# Side-chain swaps in a minibinder against a barstar domain protein

The target was a barstar (barnase inhibitor) domain-containing protein from Actinomycetes: MSGLEEPSADVSAVKAAEDAERRGAAAHVLDGSELLSKRAALDGIAAVLDFPEWAGRNLDALYDCLTDLSWLPEGEHVLIWSGYQALADYDPKAYRKISAVLKEASETSFCGRTFTAVLTRN

The starting design was an 83-residue minibinder: ESEYALLIRADKERLAQLREQVRQIQEENGIDIPEEEGDEIGDDADLDDDDVSPAMQVLRLLIAIARQKRRIRWYERLLAAEQ

Backbone model:
Amino acid sequence: MSGLEEPSADVSAVKAAEDAERRGAAAHVLDGSELLSKRAALDGIAAVLDFPEWAGRNLDALYDCLTDLSWLPEGEHVLIWSGYQALADYDPKAYRKISAVLKEASETSFCGRTFTAVLTRN
Amino acid sequence: ESEYALLIRADKERLAQLREQVRQIQEENGIDIPEEEGDEIGDDADLDDDDVSPAMQVLRLLIAIARQKRRIRWYERLLAAEQ
Repeated sequence: MSGLEEPSADVSAVKAAEDAERRGAAAHVLDGSELLSKRAALDGIAAVLDFPEWAGRNLDALYDCLTDLSWLPEGEHVLIWSGYQALADYDPKAYRKISAVLKEASETSFCGRTFTAVLTRN
Repeated sequence: ESEYALLIRADKERLAQLREQVRQIQEENGIDIPEEEGDEIGDDADLDDDDVSPAMQVLRLLIAIARQKRRIRWYERLLAAEQ
């Protein structure tokens, strides 16, 4: 149950990014306000985390990349998905499947990298 | 030893595990899909996430094998560039 922070009305993407950087983590901010489909959300996540060319555009590939992160520096990497409610409202099945992958990936570390996701409305 | 060399070794071990999983499911279910099918389908196929049939499980594993092979090649290029 750890590693995926459910939305809090009091937390903005800016504050989440500041909190992450204060503890030495790398903040990766995704503007989710116009991500209304599974493919769009997957592409957005891949872009902000610099997924390598071998990564696919599917849930299995998302998990593989999030539990790897070897192309990024060592340390904690925080995906801050702002405006997550756009996907949750327009494609709730995709939202549930992607958020489940984010949660599952956050429970694994690899080669000194850890992954955390923070979902915010703002 | 380079971090890329460690990753390649782990990735090759995972590749072998994926191939064994395919073999087991195919034998148990009378399925005979060649590994090359995963290479041809690729990771951009929009497979039904909710389909849990043995044939779909095999196809997803073959796609994962194809991805693993690409991933190994990518790290092999990075390792070669370091040397």

All structures and binding effects described here were computed, and none was checked by experiment.

The site centred on the target's loop from Pro52 to Asn58 and its nearby helical residues Asp64 and Asp68. The binder's third helix lay across this surface, while its first helix reached target Phe110 and Arg113. An acidic binder loop faced target Lys38, Arg39, Lys93 and Lys97. Each mutant was made from, and compared with, the best design up to that point, called the current lead.

## Leu7 to Trp, Asp43 to Tyr and Asp46 to Tyr

Swapping Leu7 to Trp, Asp43 to Tyr and Asp46 to Tyr was expected to reduce affinity sharply. Binder Leu7 had rested on target Phe110, Asp43 had hydrogen-bonded to target Asn58, and Asp46 had paired with target Lys38. The mutant could not be placed reliably on the target. Added bulk or lost negative charge may have been responsible, but no single swap could be blamed.

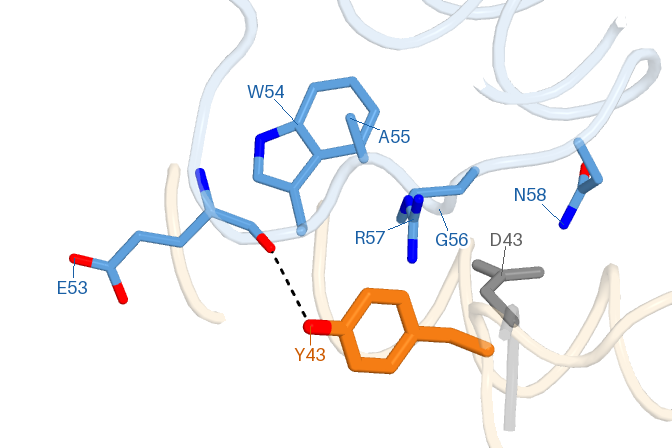
Binder Asp43 to Tyr beside target Trp54, Gly56 and Asn58, with the old side chain gray, the new one orange and target residues blue. Each close-up shows one of several predicted models, with close polar atoms joined by dashes; only those that persist from model to model count as bonds in the text.

## Arg71 to Lys

With Arg71 changed to Lys, the binder was predicted to bind much more tightly, and this mutant became the current lead. Both side chains reached from the third helix to lie against target Trp54 and form a salt bridge with Asp68. Elsewhere, binder Leu7 gained contact with target Ser70 and binder Asp49 with target Leu59, while binder Tyr75 lost its hydrogen bond to target Asp68. The slimmer lysine may have let the binder settle better while preserving the charge pair.

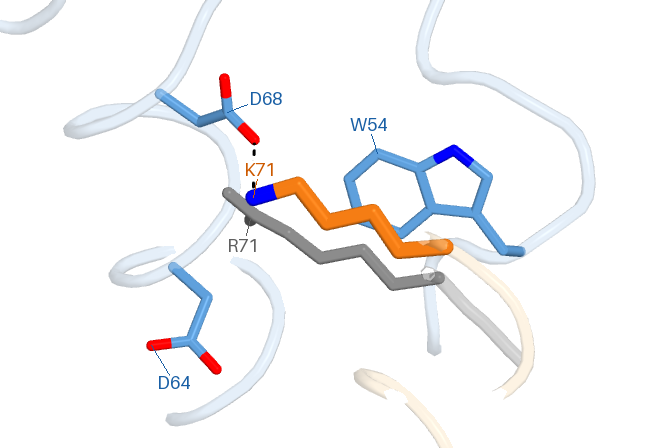
Binder Arg71 to Lys, with target Trp54, Asp64 and Asp68.

## Trp74 to Val

The modelled interface deteriorated greatly on changing Trp74 to Val. The binder's tryptophan had spread over target Pro52, Glu53, Trp54 and Trp71, whereas valine only grazed Trp54. Binder Asp43 also lost a hydrogen bond to target Asn58. Valine was probably too small to cover this broad patch.

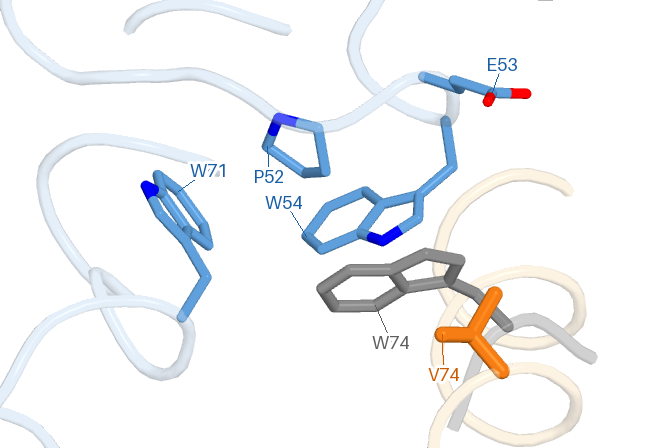
Binder Trp74 to Val, with target Pro52, Glu53, Trp54 and Trp71.

## Glu3 to Arg, Arg14 to Lys and Arg67 to Lys

A mutant combining Glu3 to Arg, Arg14 to Lys and Arg67 to Lys was predicted to bind far more weakly. Binder Glu3 had paired with target Arg113, and binder Arg67 had lain against target Trp54 and Ala61 while bridging to Asp64. Arg14 had no lasting partner. No dependable binding arrangement emerged, so charge reversal near target Arg113 and loss of the flat guanidinium group at position 67 both remained possible causes.

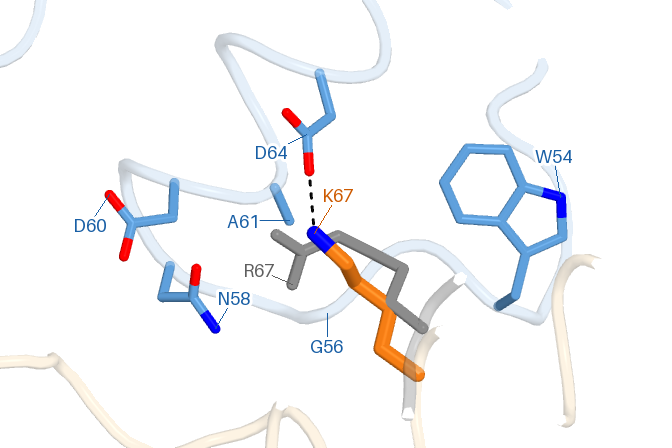
Binder Arg67 to Lys, with target Trp54, Ala61 and Asp64.

## Leu59 to Arg, Leu62 to Arg and Trp74 to Tyr

Together, Leu59 to Arg, Leu62 to Arg and Trp74 to Tyr were expected to reduce affinity. Tyrosine still covered target Pro52, Glu53 and Trp54 but no longer reached Trp71. Binder positions 59 and 62, also on the third helix, made no steady target contact before or after. The smaller ring may have mattered, or the new charges may have unsettled the binder's own fold.

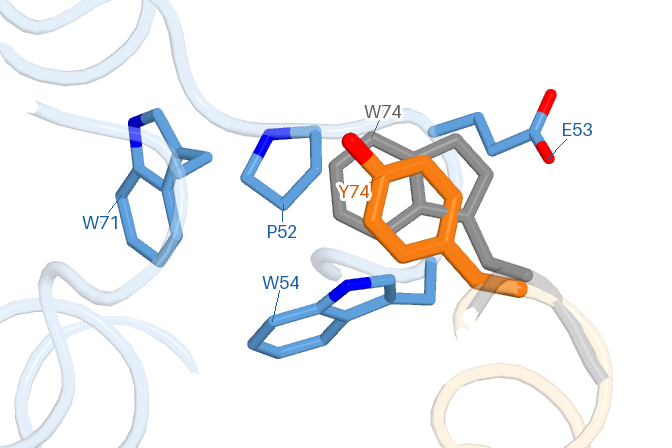
Binder Trp74 to Tyr, with target Pro52, Glu53, Trp54 and Trp71.

## Arg67 to Trp

Changing Arg67 to Trp alone made the modelled interface deteriorate severely. Arginine had combined packing against target Trp54 and Ala61 with a salt bridge to Asp64, and the mutant had no convincing placement. A rigid, neutral indole cannot supply that charge pair and may also have been too wide.

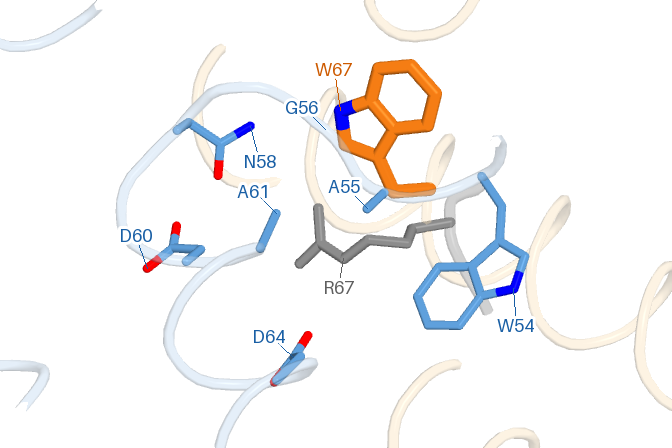
Binder Arg67 to Trp, with target Trp54, Ala61 and Asp64.

## Asp43 to Glu

Lengthening Asp43 to Glu left predicted affinity about the same, and the swap was not kept. This loop residue retained its contact with target Gly56 and its hydrogen bonds to Asn58. Binder Asp44 lost a backbone hydrogen bond to target Arg39, and binder Asp49 left target Leu59, apparently at little cost.

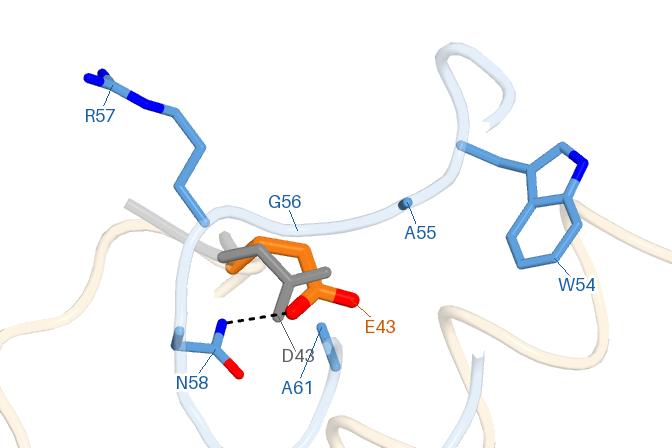
Binder Asp43 to Glu, with target Gly56, Arg57 and Asn58.

## Arg73 to Lys

Swapping Arg73 to Lys was expected to make little difference to affinity, so the current lead stood. Although it sat on the third helix, neither side chain engaged the target consistently, and the charge was conserved.

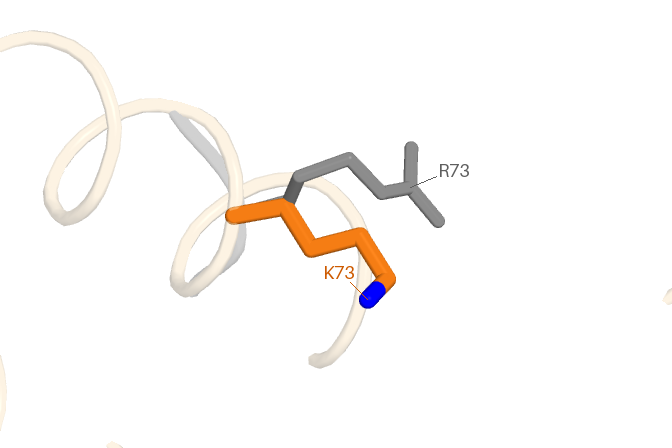
Binder Arg73 to Lys, with no target residue near enough to be drawn.

## Lys71 to Val

The Lys71 to Val mutant was predicted to bind much more weakly. Valine still met target Trp54 but could not pair with Asp68, which now lay near the like charge of binder Asp11. Binder Asp44 also lost its backbone hydrogen bond to target Arg39. Packing alone seemed insufficient at position 71, although the earlier gap between arginine and lysine suggested that shape mattered alongside charge.

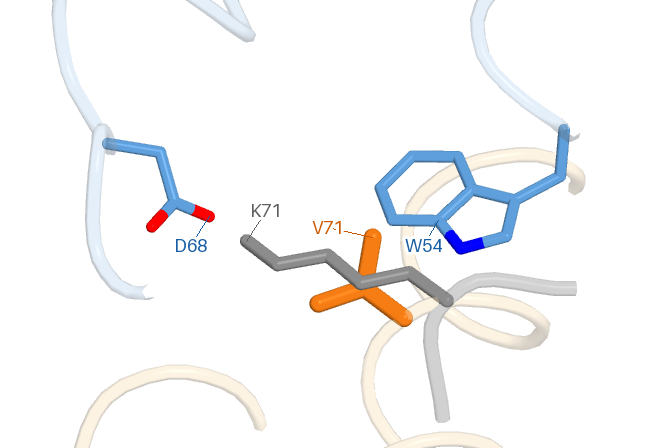
Binder Lys71 to Val, with target Trp54 and Asp68.

## Ala10 to Ile

Enlarging Ala10 to Ile was expected to enhance affinity, and the swap joined Lys71 in the current lead. Alanine on the first helix had made no lasting target contact, whereas isoleucine reached target Phe110. It probably extended the hydrophobic cover that binder Leu7 already gave this ring.

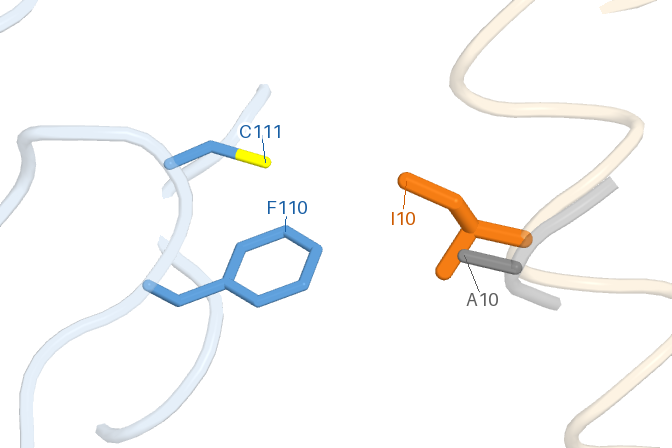
Binder Ala10 to Ile, with target Phe110 and Cys111.

## Arg77 to His

Predicted binding held steady when Arg77 was changed to His, and the current lead kept arginine. The swap removed a salt bridge from the end of the third helix to target Glu53 without replacing it, suggesting that this pair contributed little.

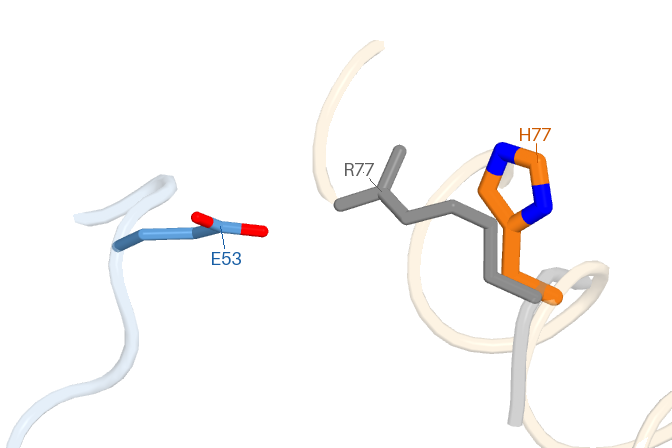
Binder Arg77 to His, with target Glu53.

## Leu7 to Ile, Arg60 to Lys and Arg67 to Leu

The modelled interface deteriorated markedly with Leu7 to Ile, Arg60 to Lys and Arg67 to Leu. Binder Ile7 kept target Phe110 but lost Ser70, and binder Lys60 did not maintain arginine's salt bridge to target Asp60. Binder Leu67 nestled against target Trp54, Asp60 and Ala61 but could not pair with Asp64. New contacts elsewhere, including a bridge from binder Arg14 to target Asp64, did not compensate. The lost charge pairs were a plausible cause, though no swap was isolated.

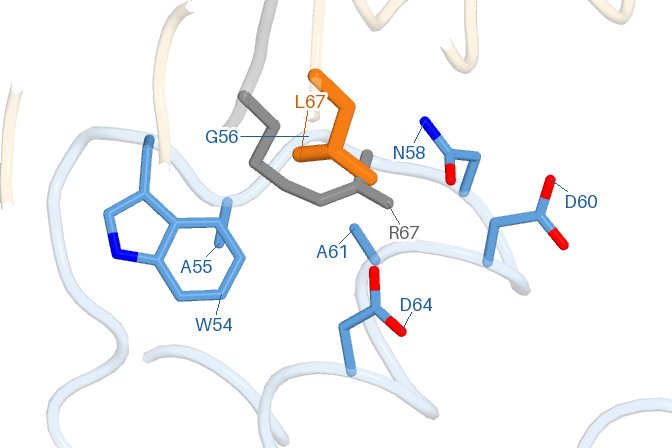
Binder Arg67 to Leu, with target Trp54, Asp60, Ala61 and Asp64.

## Asp43 to Asn

Changing Asp43 to Asn was essentially neutral for predicted affinity and was not carried forward. Asparagine kept the contacts with target Gly56 and the Arg57 backbone, but traded hydrogen bonds to Asn58 for bonding to the Trp54 backbone. Binder Arg70 let go of that backbone, while binder Ala45 picked up target Asn58. This exchange of partners suggested that position 43 did not need a charge.

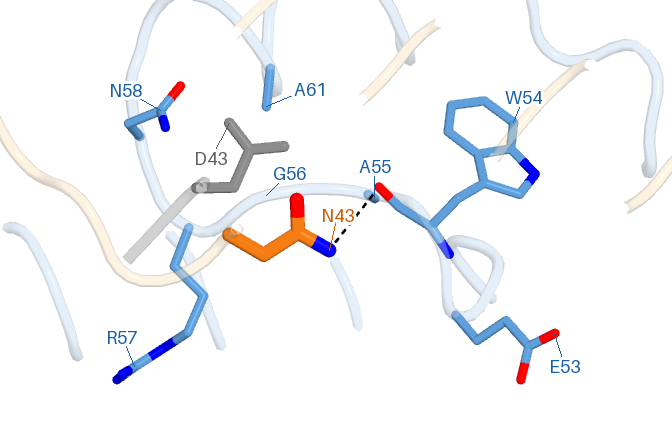
Binder Asp43 to Asn, with target Trp54, Gly56, Arg57 and Asn58.

## Glu13 to Ala, Asp39 to Glu and Tyr75 to His

With Glu13 to Ala, Asp39 to Glu and Tyr75 to His, the modelled interface improved, and all three entered the current lead. Binder positions 13 and 39, on the first and second helices, had no steady target partner in either form. Binder Tyr75 had hydrogen-bonded to target Ser70 and the Trp71 backbone, while histidine merely brushed Ser70. The contacts did not explain the gain, and no swap could be credited alone.

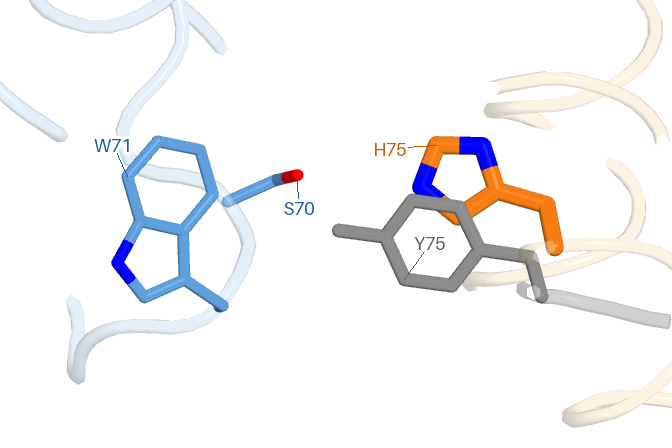
Binder Tyr75 to His, with target Ser70 and Trp71.

## Glu3 to Pro

The Glu3 to Pro mutant was predicted to bind about as tightly as the current lead, which it did not replace. The salt bridge to target Arg113 disappeared and so seemed dispensable. Proline is often tolerated in the first turn of a helix.

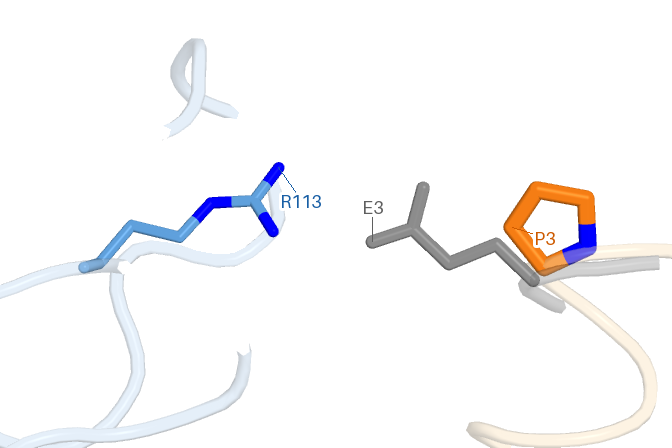
Binder Glu3 to Pro, with target Arg113.

## Ile10 to Ala, Arg60 to Met and Arg77 to His

Combining Ile10 to Ala, Arg60 to Met and Arg77 to His was expected to reduce affinity greatly. The swaps respectively removed packing against target Phe110, a glancing contact with target Asp60 and the bridge to target Glu53. Binder Asp44 also lost its salt bridge to target Arg39, although binder Arg67 gained one to target Asp60. Earlier single swaps implicated position 10 more than 77, but the share of position 60 remained unknown.

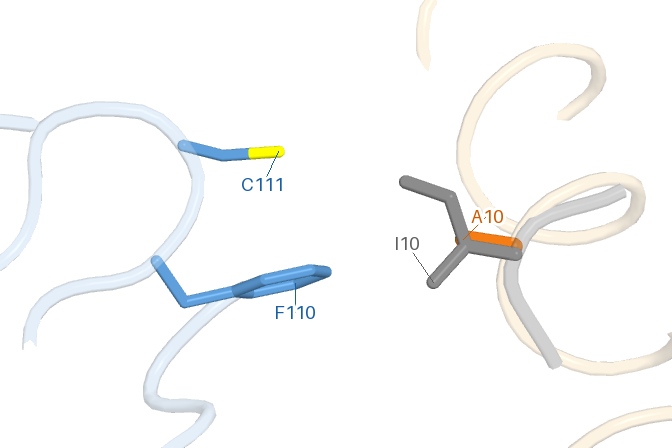
Binder Ile10 to Ala, with target Phe110 and Cys111.

## The final design

The best design of the series carried Ala10 to Ile, Glu13 to Ala, Asp39 to Glu, Arg71 to Lys and Tyr75 to His, and was predicted to bind far more tightly than the start.

Its sequence was: ESEYALLIRIDKARLAQLREQVRQIQEENGIDIPEEEGEEIGDDADLDDDDVSPAMQVLRLLIAIARQKRKIRWHERLLAAEQ

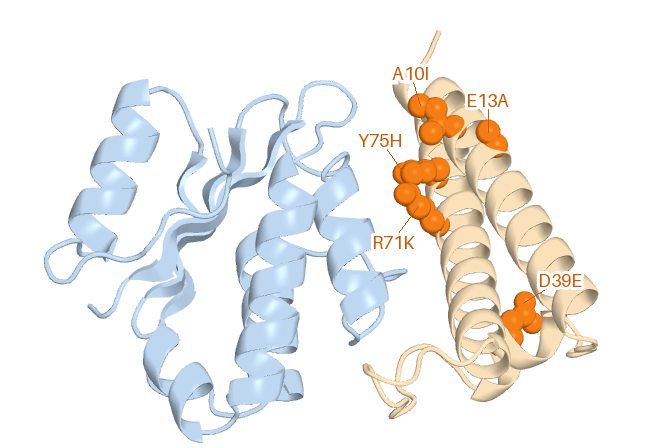
The final complex, with the target pale blue, the binder pale orange and side chains that differ from the start as orange spheres.

## What this target wants from a binder

The predictions favored a third helix that surrounded target Trp54 and paired with the nearby acids: binder Arg67 for target Asp64, Lys71 for target Asp68, and the broad ring of Trp74 over target Pro52 to Trp54. On the first helix, they favored hydrophobic Ile10 alongside Leu7 against target Phe110. The final model also matched binder Asp44, Asp49 and Asp50 with the target's basic residues, though these positions were never varied. Binder position 43 accepted Asp, Glu or Asn, and the salt bridges from positions 3 and 77 appeared individually optional.

The clearest things to avoid, by prediction, were valine at binder position 71 or 74 and tryptophan at 67. Every mutant that replaced Arg67 fared much worse, though usually with other swaps present. Tyrosines in the acidic loop and arginine at position 3 were suspect only as parts of combined changes.